A tyrosine on one of the target's helices, with arginines nearby on a loop and along the strands, marks the site in question. The target is a PadR N-terminal domain-containing transcription regulator from Actinomycetes, and the binder is an 84-residue minibinder. Every structure and binding effect here, however believable, is computed rather than measured.

Target sequence: MREPTFLILTALARGPMHGYGIIGEVAELSGGRLAMRPGTLYGALDRLTDEGLVAADREEVVDGRLRRYYRLTDAGGETLATETERLRRNVEAATARLRDRAAGDRAAGDRAAGHRPAPGRNPLAAGGIA

Starting binder: SLIEELRERLSAEALSAFKRALRAFAERHSGSGSGSVSYSEASAFASSFLARNGIRDEEIRDRILAILMEWDDNREEIERFLDQ

Co-folded model of the target and the binder:
Amino acid sequence: MREPTFLILTALARGPMHGYGIIGEVAELSGGRLAMRPGTLYGALDRLTDEGLVAADREEVVDGRLRRYYRLTDAGGETLATETERLRRNVEAATARLRDRAAGDRAAGDRAAGHRPAPGRNPLAAGGIA
Amino acid sequence: SLIEELRERLSAEALSAFKRALRAFAERHSGSGSGSVSYSEASAFASSFLARNGIRDEEIRDRILAILMEWDDNREEIERFLDQ
């Protein structure tokens, strides 16, 4: 599952939302990394609706006007849960390997205490946890 | 607003063409029932308008899509725009 799709389903897991509300929530959930264009959002929502993972509904708002909301279906919730478990396992595996690598770097640094280069740490280890 | 953002990005000629196309769309949408604008309808309108006016700016396409997909939220602004 692509990250934008995952974050759309995640946004809807809290409750029904308007289209523009979903853009804002995806941006927040991604820490500002994902600023979806409206065309990309509505295209994704249309496909997710066709797949039965999302449903579009109408609800009365202000002044008796109907407004379009999107909500997660039961199938959408199950799909999100399955993908969440897959990602959780990947995160656990990466975390364990980064801890082992950092422990190895500390041990190597201790043995070479008088001769450390200026950067001191493997750039991948520095990027992986800090 | 989305319509004012379009006004800033379109030439006067393209803006007049947009108003004419939007008015015709609004008349067809009202006459065929009160359902919400579908993605298929909004996408077709945006693509057709861009093609007729030689516009390749995806931000213009995105704004037109948003106006149509959120028709009820933009209804007053659309009506004011069409009355001008």

Each variant mutates the working design, the best binder so far.

Q: Does L2→F/V37→I/L65→Y retain, exceed or fall short of the starting design's predicted binding?

A: It falls short. Binder L2 in helix 1 and L65 in helix 4 only graze target Y20 and G39, while loop residue V37 hydrogen-bonds through its backbone to target R68. The variant cannot be placed reliably. Larger side chains may crowd the interface, but none can be singled out.

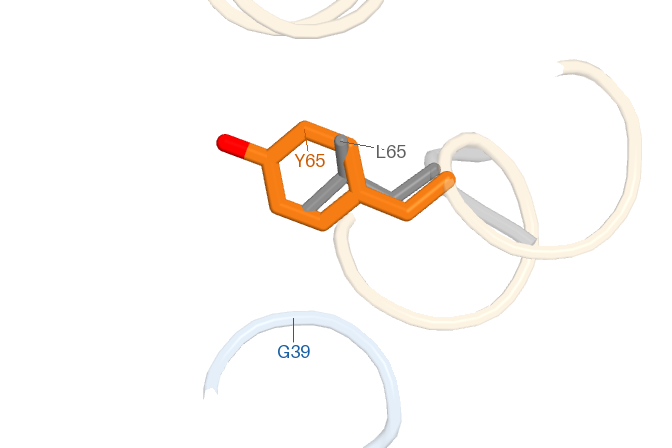
L65→Y near target G39, with the old side chain gray, the new one orange and target residues blue. Only one of the repeated predictions is pictured each time, with dashes for its possible hydrogen bonds; the discussion ignores those that don't recur across predictions.

Q: What is the predicted effect of E59→A/D62→N/A66→E?

A: Negative, strongly so. On binder helix 4, E59 brushes target R37 and A66 rests on target P38. D62 lies against both, forming a salt bridge to R37 and a hydrogen bond to the target's G39 backbone. The variant's pose is uncertain; plausible causes are the loss of acids near arginine and a new charge against proline.

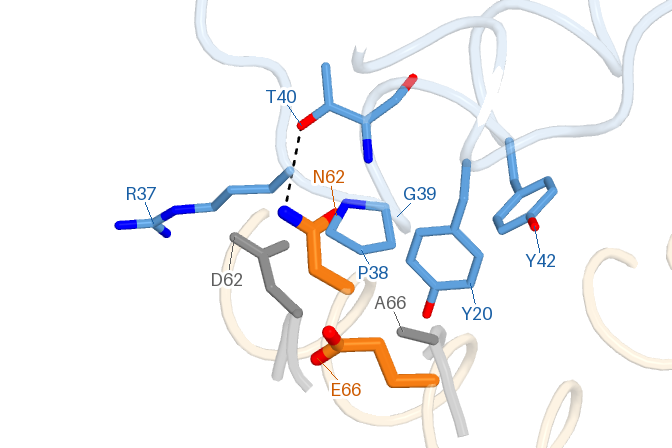
D62→N and A66→E with target Y20, R37, P38, G39, T40 and Y42.

Q: Is E58→A/E70→D expected to make a better or a worse binder?

A: A worse one. Binder E58, in helix 4, hardly reaches target R37, but loop residue E70 leans on and hydrogen-bonds to target Y42, the site's central tyrosine. No dependable pose emerges. Aspartate keeps the charge but may be too short for that bond.

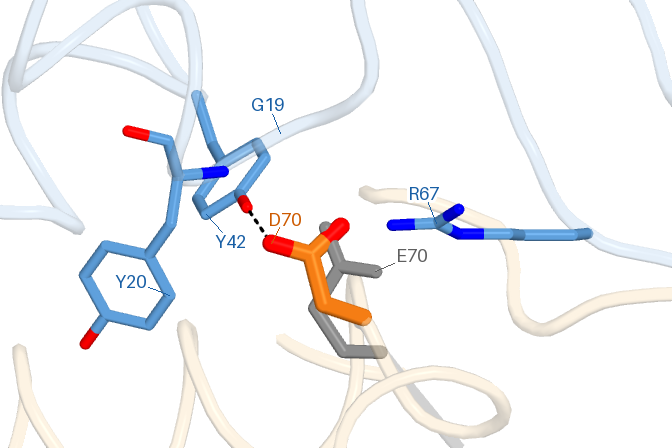
E70→D among target G19, Y20, Y42 and R67.

Q: Does S36→P/Y39→F/S43→R strengthen or weaken the modelled complex?

A: It weakens it, leaving the placement unclear. Binder loop residue S36 hydrogen-bonds to target R58 and R68. In binder helix 3, Y39 covers target Y42, G43 and D46, while S43 has no lasting partner. Proline removes a hydroxyl and restricts the loop, though either other mutation could be responsible.

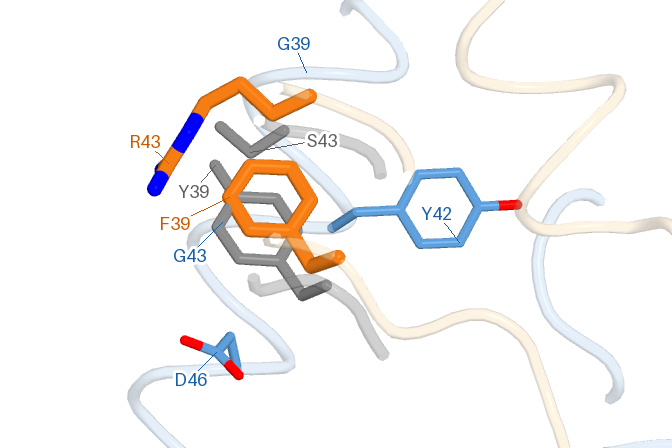
Y39→F and S43→R near target G39, Y42, G43 and D46.

Q: How does L2→F/V37→Y/E70→I compare with the working design in predicted binding?

A: It falls far short, with no trustworthy pose. Isoleucine cannot reproduce binder E70's side-chain hydrogen bond to target Y42, and tyrosine adds bulk where V37's backbone meets target R68. The peripheral L2→F cannot be judged separately.

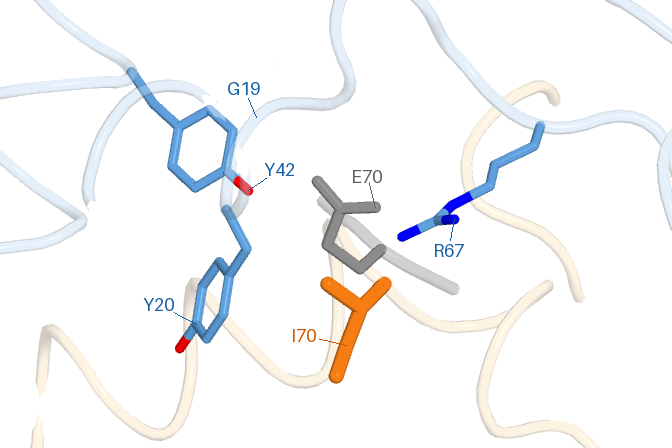
E70→I, overlaid on the earlier design's pose, with target G19, Y20, Y42 and R67.

Q: What effect is Y39→T/D72→Y predicted to have on binding?

A: A sharply negative one. Binder Y39 spreads its ring over target Y42, G43 and D46, and D72 in helix 5 touches target L66. The new arrangement is unresolved. Glycine leaves a helix surface open to a flat ring, and threonine probably covers too little of it.

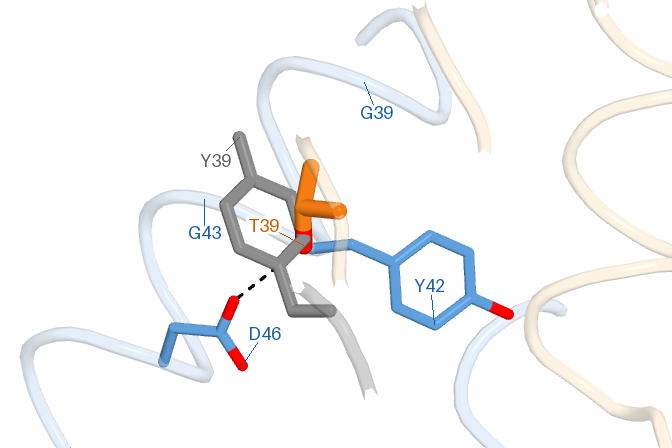
Y39→T facing target G39, Y42, G43 and D46.

Q: Would you assess whether D62→E/L65→V/R75→F gives a better or a worse predicted binder?

A: A much worse one, which finds no clear position. Binder L65 and helix 5's R75 only skim target G39 and R65. D62 is closely engaged with target R37 through G39, and glutamate may overshoot that geometry despite keeping the charge.

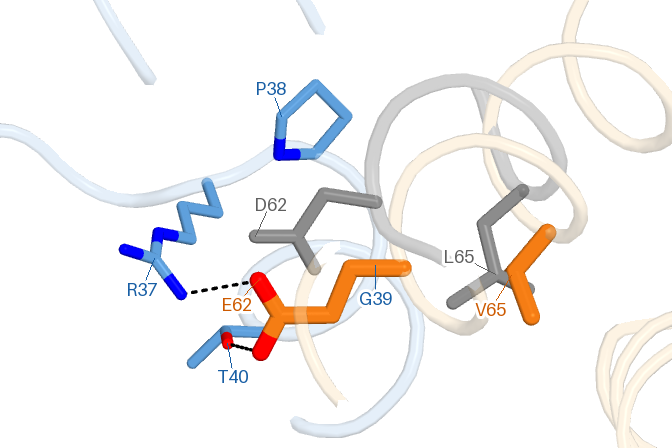
D62→E and L65→V beside target R37, P38, G39 and T40.

Q: Is Y39→H/E70→N/D73→W expected to strengthen or weaken the complex?

A: It weakens it greatly in the model, and the pose is doubtful. Binder Y39 and E70 both meet target Y42, and their replacements are smaller. Tryptophan also removes the charge behind the salt bridge from D73, in helix 5, to target R67. Any of these could matter.

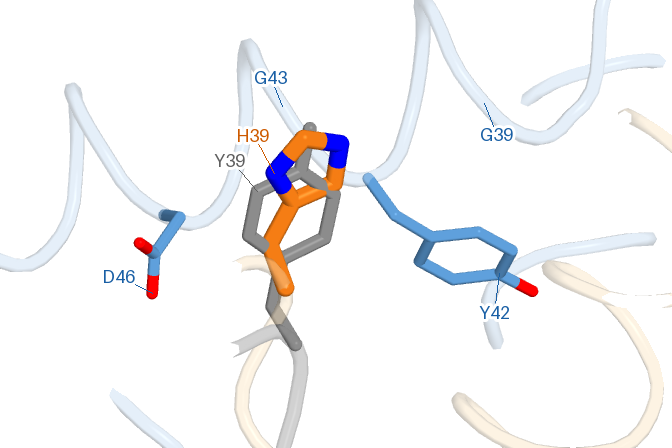
Y39→H opposite target G39, Y42, G43 and D46.

Q: Does S36→L/Y39→F/S40→R retain, exceed or fall short of the working design's predicted binding?

A: It exceeds it and becomes the working design. Binder L36 trades serine's hydrogen bonds for close contact with target R58 and R68, whose long stems can suit a nonpolar neighbor. F39 still covers target Y42, G43 and D46, so the hydroxyl appears dispensable. R40 in helix 3, like the serine before it, has no stable partner, while binder M69 gains a backbone hydrogen bond to target R68. Y39→F also appeared in a losing variant, so its companions evidently matter.

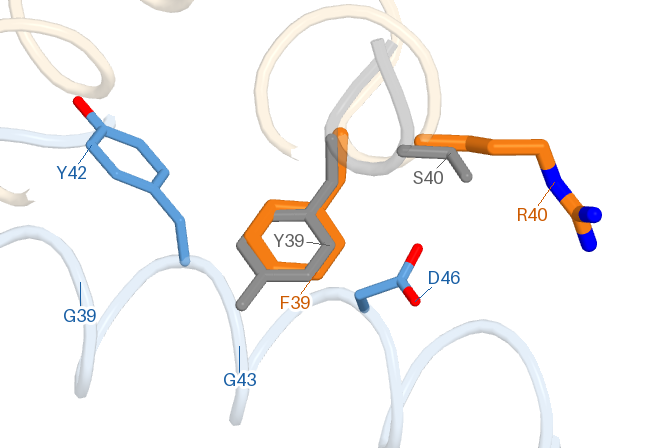
Y39→F and S40→R with target G39, Y42, G43 and D46.

Q: How does E59→D/D62→N affect predicted binding?

A: Negatively, by a wide margin. Binder E59 is only a glancing neighbor of target R37, whereas D62 forms a salt bridge with it. Asparagine has aspartate's shape without its charge, which may explain why no convincing pose remains.

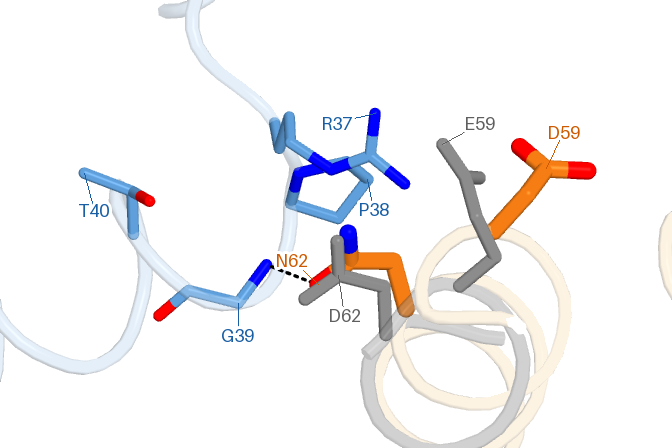
D62→N and E59→D near target R37, P38, G39 and T40.

Q: Does S43→R/D62→N/W71→G yield a better or a worse binder in the model?

A: A far worse one, again of uncertain placement. Binder S43 and helix 5's W71 have no consistent target contact, though glycine could destabilize that helix. D62→N once more removes the charge paired with target R37.

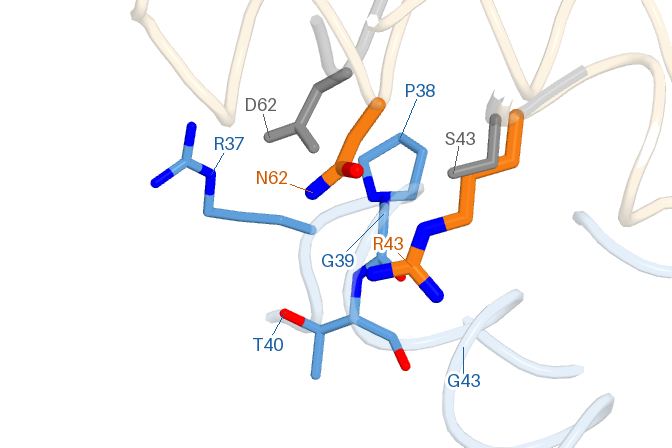
D62→N and S43→R, overlaid on the earlier design's pose, with target R37, P38, G39, T40 and G43.

Q: Does E59→D/A66→L strengthen or weaken the predicted complex?

A: It strengthens it, and both mutations carry forward. Binder D59 forms a salt bridge to target R37, which E59 only brushed. A66 by now touches target Y20, and leucine extends that contact to P38 and Y42, plausibly filling space among the rings. Binder R40 gains a salt bridge to target D50, while E70 stops resting against target Y42. Since E59→D is compatible with a gain, D62→N looks the likelier problem in their earlier pairing.

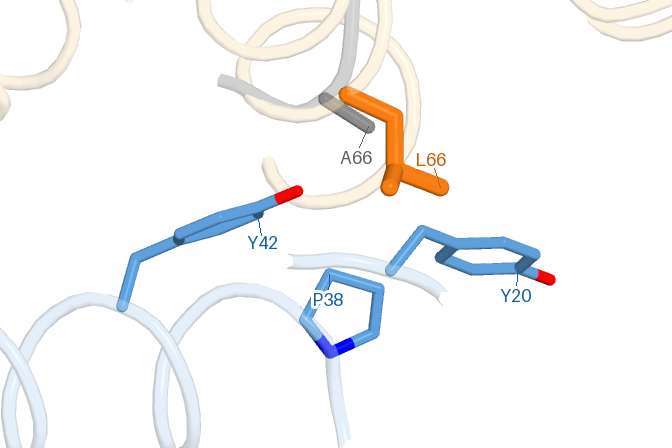
A66→L among target Y20, P38 and Y42.

Q: Is R40→N/L65→K predicted to retain, exceed or fall short of the working design's binding?

A: It falls far short and lacks a credible pose. Binder R40 now pairs with target D46 and D50, salt bridges that short, neutral asparagine cannot form. Lysine also introduces a charge where L65 skirts target G39, which may add to the cost.

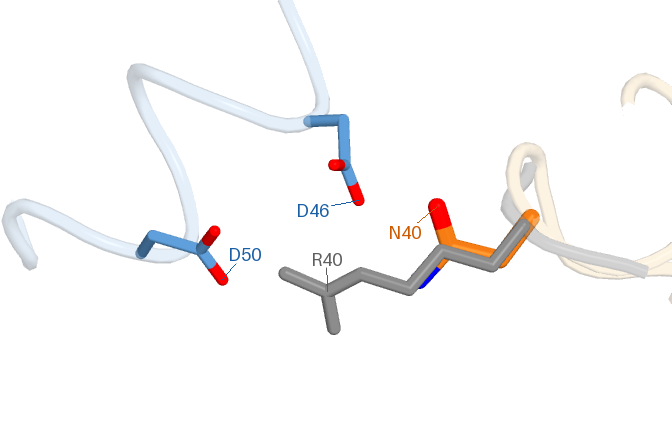
R40→N, overlaid on the earlier design's pose, facing target D46 and D50.

Q: What is the computed effect of V37→P/L66→I/D72→A on binding?

A: Positive, making this the working design. Binder P37 keeps the backbone hydrogen bond to target R68 and may stiffen its loop. I66 holds target Y20 and P38 but releases Y42, and A72 touches target R67 where D72 touched target L66. Binder L36, L65 and R75 gain contact with target L66, Y42 and R65, respectively. The benefit may come from this broader resettling; no mutation earns the credit alone.

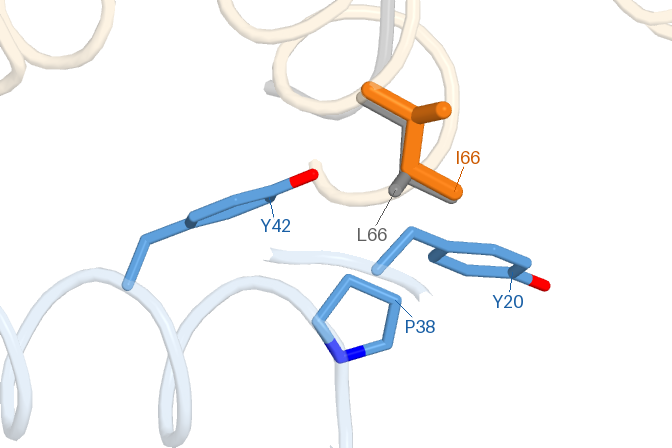
L66→I with target Y20, P38 and Y42.

Q: Would D62→N/L65→I/W71→G make the predicted binder better or worse?

A: Much worse, with its position left in doubt. Binder D62 loses the charge facing target R37, and branched isoleucine may fit target Y42 less well than L65 now does. W71 still has no persistent target partner, so any cost of glycine is probably structural.

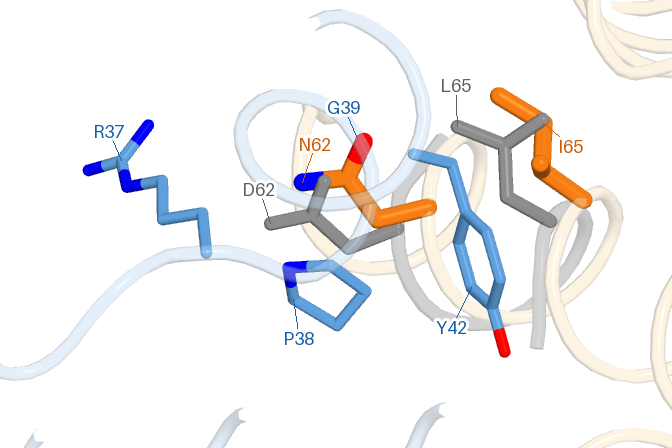
D62→N and L65→I beside target R37, P38, G39 and Y42.

Q: Does D62→N/D73→R strengthen or weaken the computed complex?

A: It weakens it severely, and no firm pose results. Binder D62 and D73 form salt bridges to target R37 and R67. One acid becomes neutral and the other positive, likely turning attraction to R67 into repulsion.

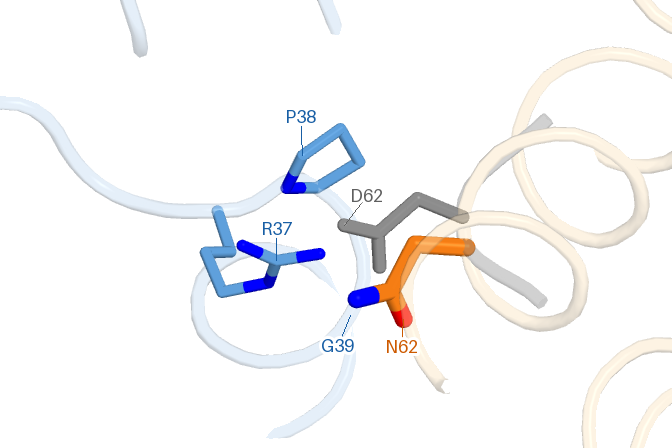
D62→N, overlaid on the earlier design's pose, with target R37, P38 and G39.

The best design overall carries S36→L/V37→P/Y39→F/S40→R/E59→D/A66→I/D72→A. It is predicted to bind far better than the start, with a confidently modelled interface.

Final binder: SLIEELRERLSAEALSAFKRALRAFAERHSGSGSGLPSFREASAFASSFLARNGIRDEDIRDRILIILMEWADNREEIERFLDQ

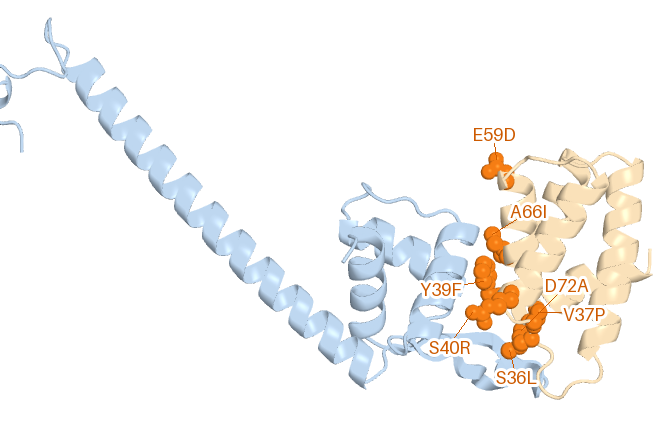
The final complex, with the target pale blue, the binder pale orange and side chains that differ from the start as orange spheres.

The predictions favor a nonpolar core around target Y20, P38 and Y42: an aromatic ring at binder 39, leucine at 65, leucine or isoleucine at 66, and methionine at 69. Along the target's strands, they favor leucine at binder 36 and backbone hydrogen bonds from binder 37 and 69 to target R68.

Around that core they favor matched charges: aspartates at binder 59 and 62 for target R37, aspartate at 73 for target R67, and arginine at 40 for target D46 and D50. Binder E70 supplies hydrogen bonds to target Y42 and the Y20 backbone.

Since mutations always come in groups, the cautions are inferences. Avoid shrinking the ring at binder 39, stripping the charge from 40, or replacing E70 or D73. Above all, keep binder D62: every variant that neutralizes or lengthens it is predicted to bind far worse.